The surface covered by the binder is a mostly helical patch, with adjoining loops, on a DsrE/DsrF-like protein from Alcanivorax. It mixes nonpolar side chains with acidic and neutral polar ones. All structures and binding effects here are computed predictions, with no experimental measurement behind them.

Target sequence: MANHTLYIATGSHPFSSQFQEMLDMLLTGAAFGQATTLWLTPPALATLKLCPNDTLMQLADFGVRCVTEKPGRGENTTAATPCPVSADPLGYDELLSLRTQCDQILVF

Starting nanobody: DVQLQASGGGSVQAGGSLRLSCVASQNISSFLTVGWYRQVPGSQRERVALIFREILQYAGSVEGRFTISRDNAKNSIYLQMNNLKPEDSAVYYCRASSRHLYWGQGTQVTVSS

This is the structural model for those sequences.
């Protein structure tokens, strides 16, 4: 059985203690071999575009998977924010499946 | 801006050793990670060794043969490479990371059979 932790970033400012706590937790867990996925929601992507944090560029070195949401039709005034890091864009069904596979879900 | 200067590359015979050094222009203890990466032409840079806090990580192909270390007082990161193999030939880069990624200039390592 894989222990899989999902981190959901909701838009905390990159200089906030909440964002730094998220990075410390996910990188530490991944460094000890935990399967780790970071979900960057649209607000988190927007915040990162305005305040870049290149620390996220090293997620792959730790084996962390980064995912985003594909643009939805119901968000016609909200364009997909370009991801500042390499990430897999997932649809609703794929995100739901990911959530059901994870043993722990943490929201930041 | 952070500057990283890598040195210590060269040509050696298989089974030989090299020690790479990387000197940073600022205190290396301020970085989240420090490490060594390598690249052969036509490929992406790959992690060789990384220090994250007190945790050392190595690529499987070098574990047991390479040792990463750092000396905070000298702002230096080292890679001791023992029992070198021809497949270890590459350009080696040091990297430091915080909010930004900083790369050193490459140093060529060539291992002949």

Numbering is sequential along each chain, not by an antibody scheme. Each step makes substitutions in the parent sequence, the best nanobody so far, and is compared with it.

Problem: What does Ser97Pro in CDR3 do to the starting nanobody?

Solution: Predicted affinity is lower. Neither version has a reliable pose, so the comparison is uncertain and no contacts explain it. The starting sequence remains the parent.

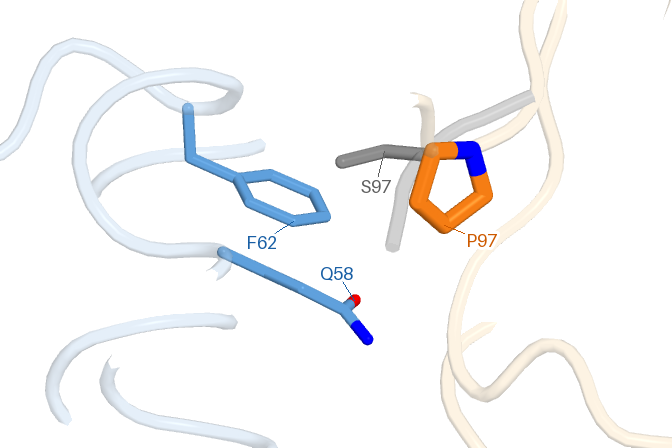
Ser97Pro near target Gln58 and Phe62, with the old side chain gray, the new one orange and target residues blue. Only one of the repeated predictions is pictured each time, with dashes for its possible hydrogen bonds; only those that persist from model to model count as bonds in the text.

Problem: How does Leu32Met/Arg53His/Arg95Gln, spanning all three CDRs, compare?

Solution: Predicted affinity is higher, and this becomes the parent sequence. A credible pose now appears. Binder Met32 grazes the target around Leu23 and Leu27, binder His53 packs against and hydrogen-bonds to target Asp24, and binder Gln95 hydrogen-bonds to target Gln58. Shorter polar side chains may fit better than arginines, but no substitution can be credited individually.

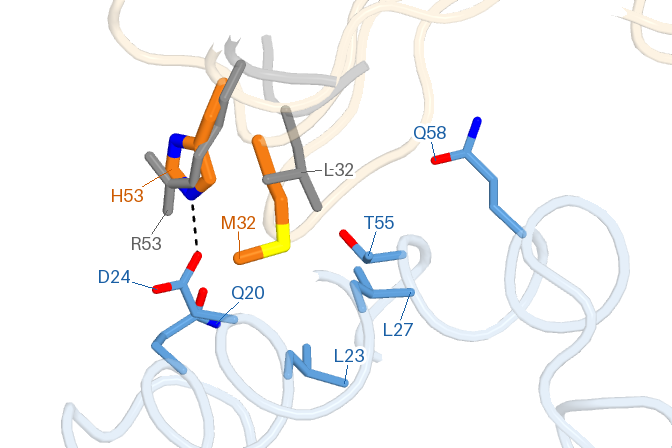
Leu32Met and Arg53His with target Leu23, Asp24 and Leu27.

Problem: What follows from Leu50Gly/Ser97Asn/Ser98Gly?

Solution: Predicted affinity is much lower, with no dependable pose. In the retained parent, CDR2 Leu50 rests on target Phe62, while CDR3 Ser97 hydrogen-bonds to target Gln58 and the Ser98 backbone to target Thr55. The glycines plausibly remove packing and loosen the loops, though Asn97 could also contribute.

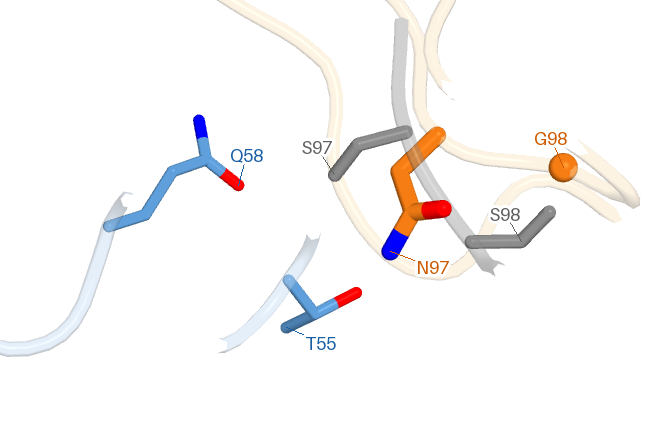
Ser97Asn and Ser98Gly beside target Thr55 and Gln58.

Problem: What is the effect of Thr33Ser in CDR1?

Solution: This gives much lower predicted affinity and an unresolved pose. Binder Thr33 hydrogen-bonds to target Gln58 and packs against target Phe62. Serine keeps the hydroxyl but lacks the methyl group, which suggests that the methyl provides packing or orients the hydroxyl. Thr33 stays.

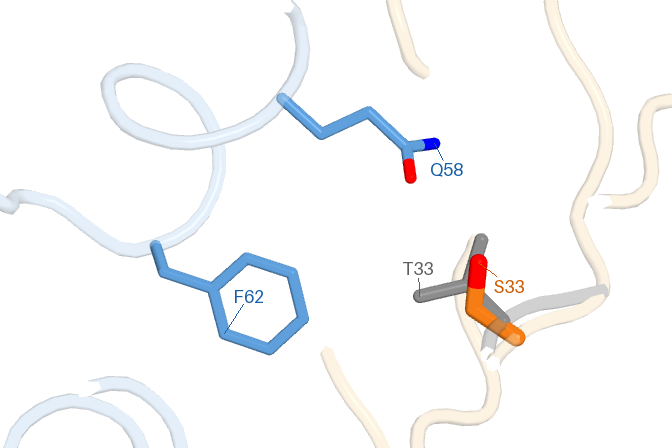
Thr33Ser beside target Gln58 and Phe62.

Problem: Does Ser98Leu in CDR3 change anything?

Solution: Predicted affinity is essentially unchanged, and the parent is kept. Both residues hydrogen-bond to target Thr55 through their backbone, which probably explains why the side chain matters so little.

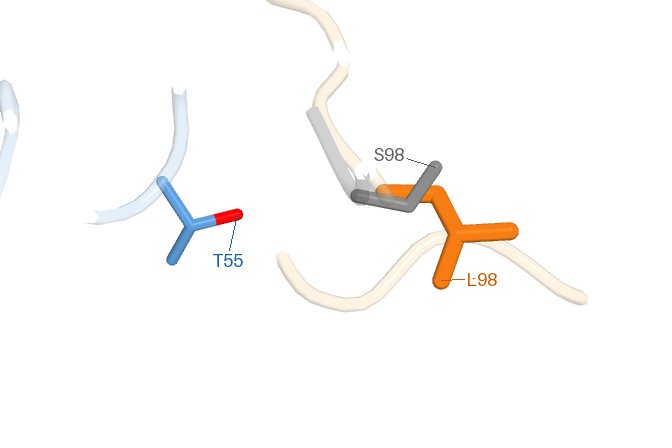
Ser98Leu next to target Thr55.

Problem: What about Gln57Leu/Ser98Leu/Leu101Ser?

Solution: Predicted affinity is much higher, and all three substitutions carry forward. CDR2 Leu57 lies against target Phe62 as glutamine did, but offers the ring a nonpolar partner. CDR3 Ser101 keeps the backbone hydrogen bond and packing with target Asp54, while shedding leucine's contacts with target Met57 and Gln58. Binder Leu98 loses its bond to target Thr55 and only brushes target Gln20, and binder His100 gains packing on target Phe15.

Since Ser98Leu alone is neutral, the gain probably comes from the other substitutions or from the combination.

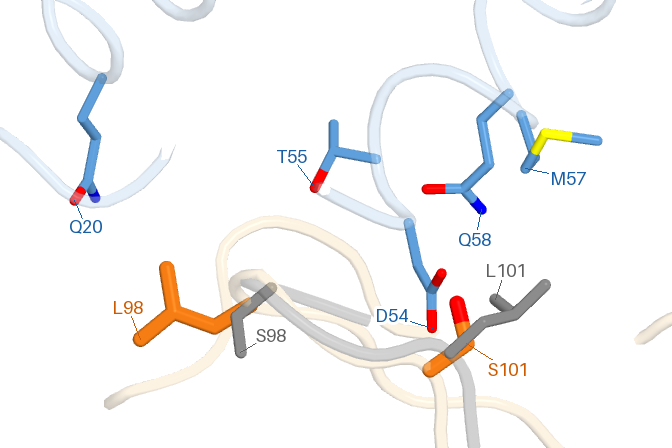
Leu101Ser and Ser98Leu with target Gln20, Asp54, Thr55, Met57 and Gln58.

Problem: How does the nanobody respond to Leu57Arg?

Solution: Its predicted affinity is lower, so Leu57 stays. Arginine still packs on target Phe62, but the surroundings shift. Binder Arg47 gains a salt bridge to target Asp61, and binder Leu50 reaches target Gln58 and Asp61. Meanwhile, binder Thr33 loses its packing on Phe62 and binder Tyr37 its hydrogen bond to Asp61. These losses apparently outweigh the gains.

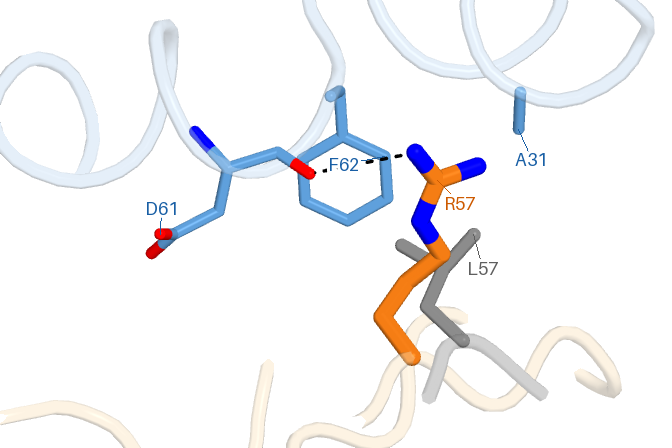
Leu57Arg with target Ala31, Asp61 and Phe62.

Problem: What happens with Thr33Tyr/Phe52Asn/Ile55Thr?

Solution: The variant has far lower predicted affinity and no trustworthy pose, and is dropped. In the parent's CDR2, Phe52 covers target Asp24, Leu27, Thr28 and Phe62, while Ile55 covers target Ala31 and Phe32. Smaller polar replacements probably suit this largely hydrophobic patch poorly, and tyrosine may crowd the space that binder Thr33 fills.

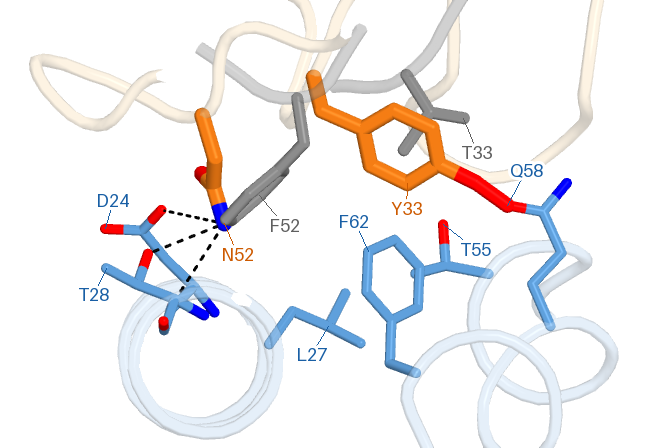
Phe52Asn and Thr33Tyr with target Leu27, Thr28, Gln58 and Phe62.

Problem: Where does Phe52Glu/Leu57Met/Ser101Thr lead?

Solution: It leads to much lower predicted affinity, with the pose undetermined and the parent unchanged. Binder Glu52 would put a negative charge against target Leu27 and Phe62 and near acidic Asp24. That is a likely cause, although the changes facing target Phe62 at position 57 and target Asp54 at position 101 cannot be excluded.

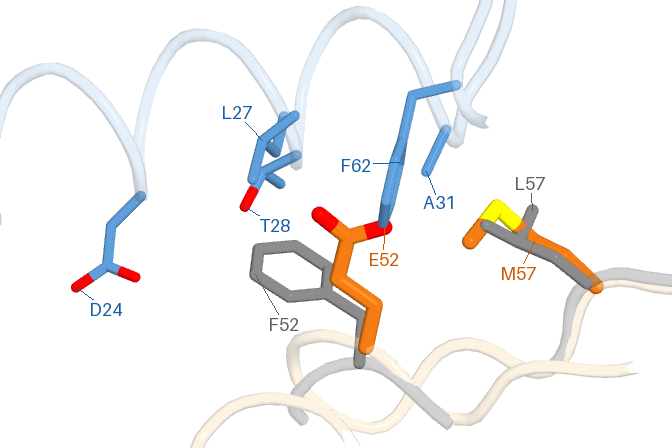
Phe52Glu and Leu57Met with target Asp24, Leu27, Ala31 and Phe62.

Problem: What does Ser97Tyr do in CDR3?

Solution: Predicted affinity is far lower, and no convincing pose remains. In the current parent, Ser97 hydrogen-bonds to target Thr55. Tyrosine also has a hydroxyl, but carries it on a large ring that probably cannot fit so close to the helix. The substitution is discarded.

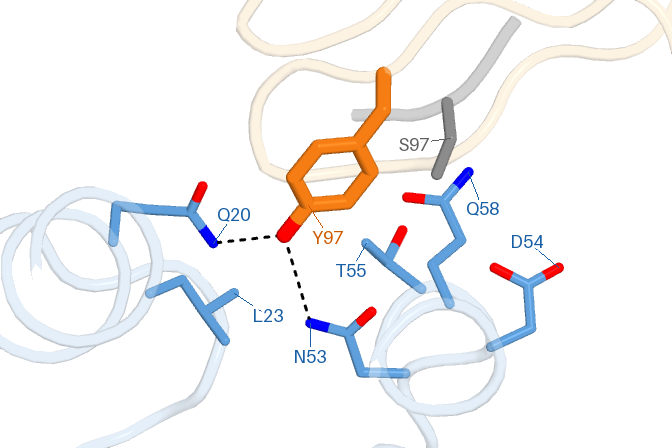
Ser97Tyr near target Asp54, Thr55 and Gln58.

Problem: How does His53Arg/Ile55Leu/Arg99Lys fare?

Solution: Predicted affinity is lower, so the parent stands. Binder Arg53 replaces histidine's hydrogen bond to target Asp24 with packing and a salt bridge. Binder Leu55 still covers target Ala31 and Phe32, and binder Lys99 preserves both the packing on target Phe15 and the backbone bond to target Asp54. The contacts do not explain the decline.

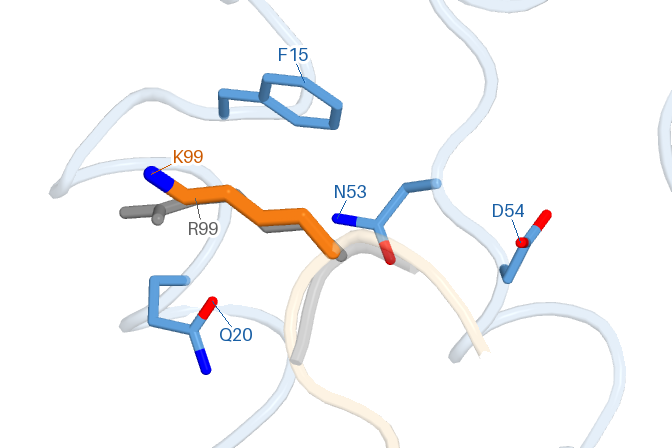
Arg99Lys with target Phe15, Gln20, Asn53 and Asp54.

Problem: What is the result of Ser97Thr?

Solution: The result is higher predicted affinity, and Thr97 joins the parent sequence. Serine's hydrogen bond to target Thr55 gives way to packing against target Asp54, Thr55 and Gln58. The added methyl seems to fill a small space that tyrosine would overfill.

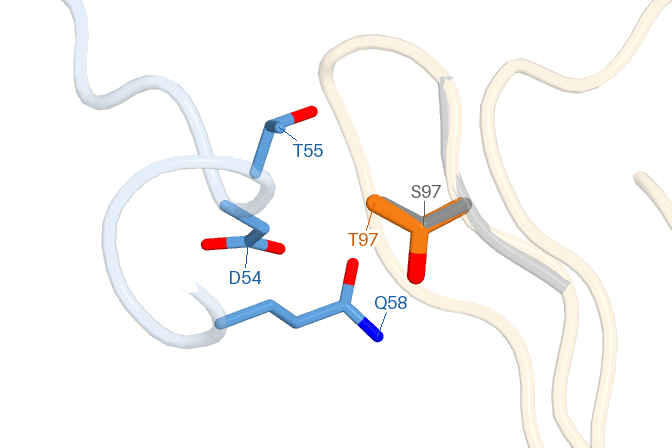
Ser97Thr against target Asp54, Thr55 and Gln58.

Problem: What comes of Leu50Phe/Arg99Ile/His100Arg?

Solution: Predicted affinity is lower, and none is kept. Binder Phe50 extends its packing from target Phe62 to Gln58 and Asp61, and binder Ile99 retains arginine's contacts with target Phe15 and Asp54. Binder Arg100, however, only skims those residues, whereas histidine packs on Phe15. That loss may be responsible, but it is not isolated.

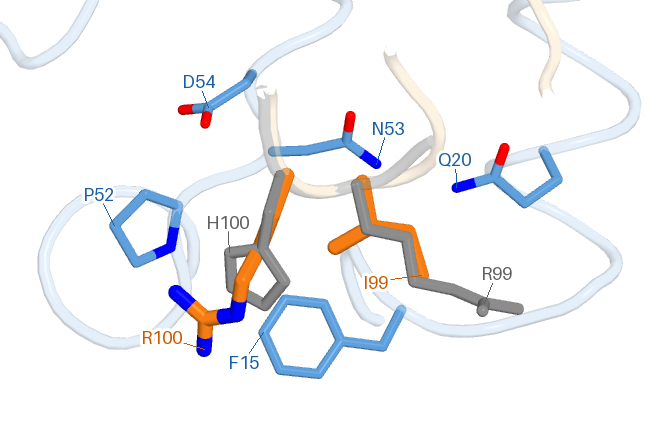
Arg99Ile and His100Arg with target Phe15, Pro52, Asn53 and Asp54.

Problem: How does Phe52Leu/Thr97Ser/Leu98Thr compare?

Solution: Lower predicted affinity leaves the parent in place. Binder Leu52 still meets target Leu27, Thr28 and Phe62, and binder Thr98 gains a backbone bond to target Thr55. But binder Ser97 makes only glancing contact with target Thr55 and Gln58, and binder Met32 loses its packing on target Leu23. Undoing the favorable Ser97Thr probably accounts for some of the decline.

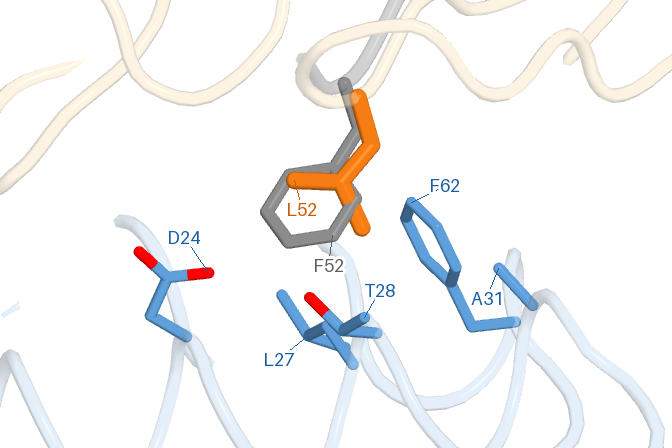
Phe52Leu with target Leu27, Thr28 and Phe62.

Problem: What does His53Tyr/Leu57Tyr/Ser101Thr bring?

Solution: It brings much lower predicted affinity and no reliable pose, so it is set aside. The bulky tyrosines could disturb binder His53's hydrogen bond to target Asp24 and binder Leu57's fit on target Phe62. Ser101Thr, beside target Asp54, again accompanies a large drop, but is never tested alone.

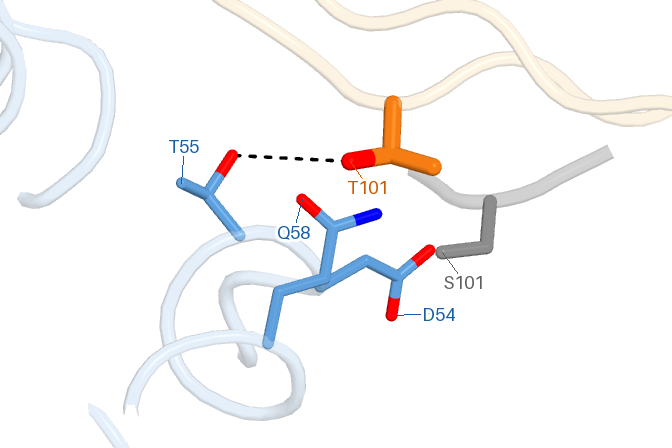
Ser101Thr near target Asp54, Thr55 and Gln58.

Problem: What is the outcome of Leu50Phe/Leu57Ala/Leu98Gly?

Solution: Predicted affinity is far lower, the pose is uncertain, and the parent is retained. Binder Leu50 and Leu57 both rest on target Phe62, so enlarging one and shortening the other may spoil that fit. Binder Leu98 only brushes target Gln20, but glycine could make CDR3 too flexible.

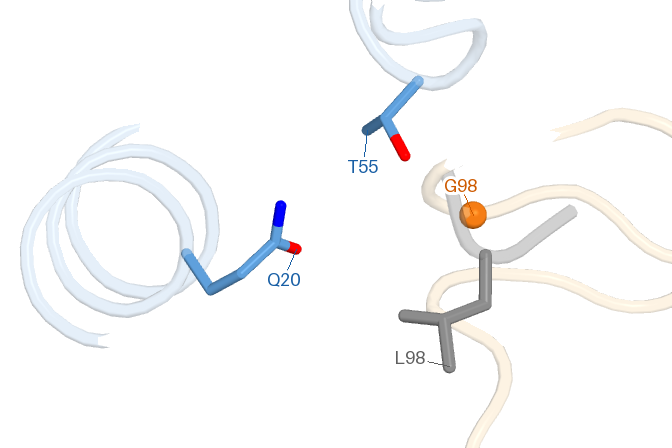
Leu98Gly near target Gln20 and Thr55.

Problem: What happens with Met32Tyr/Gln95Arg/Thr97Ser?

Solution: Predicted affinity is much lower despite new polar contacts, and the variant is dropped. Binder Tyr32 hydrogen-bonds to the side chain and backbone of target Asp24 and packs on Asp24, Leu27 and Thr55, but lacks methionine's packing on target Leu23. Binder His53 loses its own bond to Asp24.

Binder Arg95 trades glutamine's hydrogen bond to target Gln58 for packing there and salt bridges to target Asp54 and Asp61. Binder Ser97 gives up threonine's close fit, while the binder's Leu98 backbone bonds to target Thr55. The new interactions apparently fail to repay those they displace.

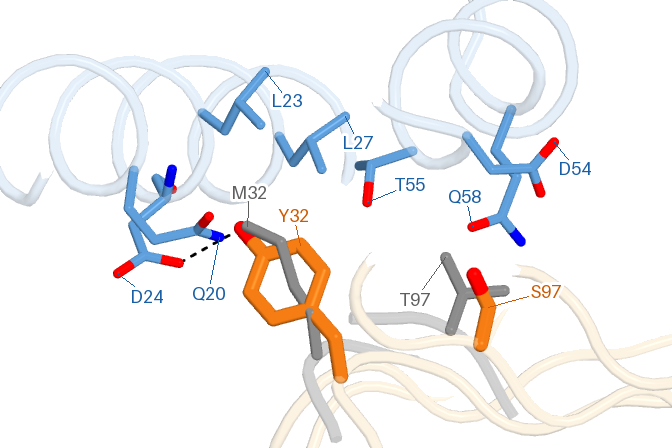
Met32Tyr and Thr97Ser with target Leu23, Asp24, Leu27, Asp54, Thr55 and Gln58.

The best design overall carries Leu32Met/Arg53His/Gln57Leu/Arg95Gln/Ser97Thr/Ser98Leu/Leu101Ser. Its modelled interface is well defined, and its predicted affinity is much higher than that of the starting nanobody.

Final sequence: DVQLQASGGGSVQAGGSLRLSCVASQNISSFMTVGWYRQVPGSQRERVALIFHEILLYAGSVEGRFTISRDNAKNSIYLQMNNLKPEDSAVYYCQATLRHSYWGQGTQVTVSS

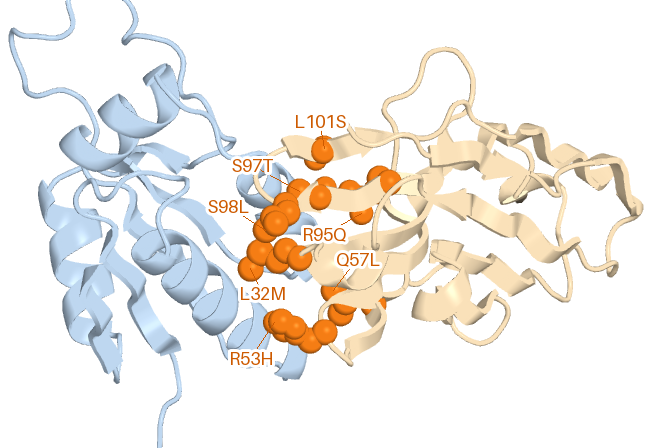
The whole final complex, with the target pale blue, the binder pale orange and side chains that differ from the start as orange spheres.

Against this target, the predictions favor nonpolar cover around target Phe62, supplied by binder Leu50, Phe52 and Leu57. Binder Met32, Phe52 and Ile55 extend that cover across target Leu23, Leu27, Thr28, Ala31 and Phe32. At binder positions 33 and 97, beside target Gln58, compact threonine is preferred to serine, the clearest lesson from single substitutions.

The favored polar contacts are hydrogen bonds: binder His53 to target Asp24, binder Thr33 and Gln95 to target Gln58, and framework Tyr37 and Arg47 around target Gln58 and Asp61. In CDR3, the backbones of Arg99 and Ser101 hold target Asp54, while Arg99 and His100 pack on target Phe15.

The predictions argue against tyrosine at binder position 97 and arginine at 57. Less firmly, because the substitutions come in groups, they disfavor polar residues at 52 and glycine at 50 or 98. The target's aspartates alone are a poor reason to add arginine, since every variant noted as gaining a salt bridge has lower predicted affinity than its parent.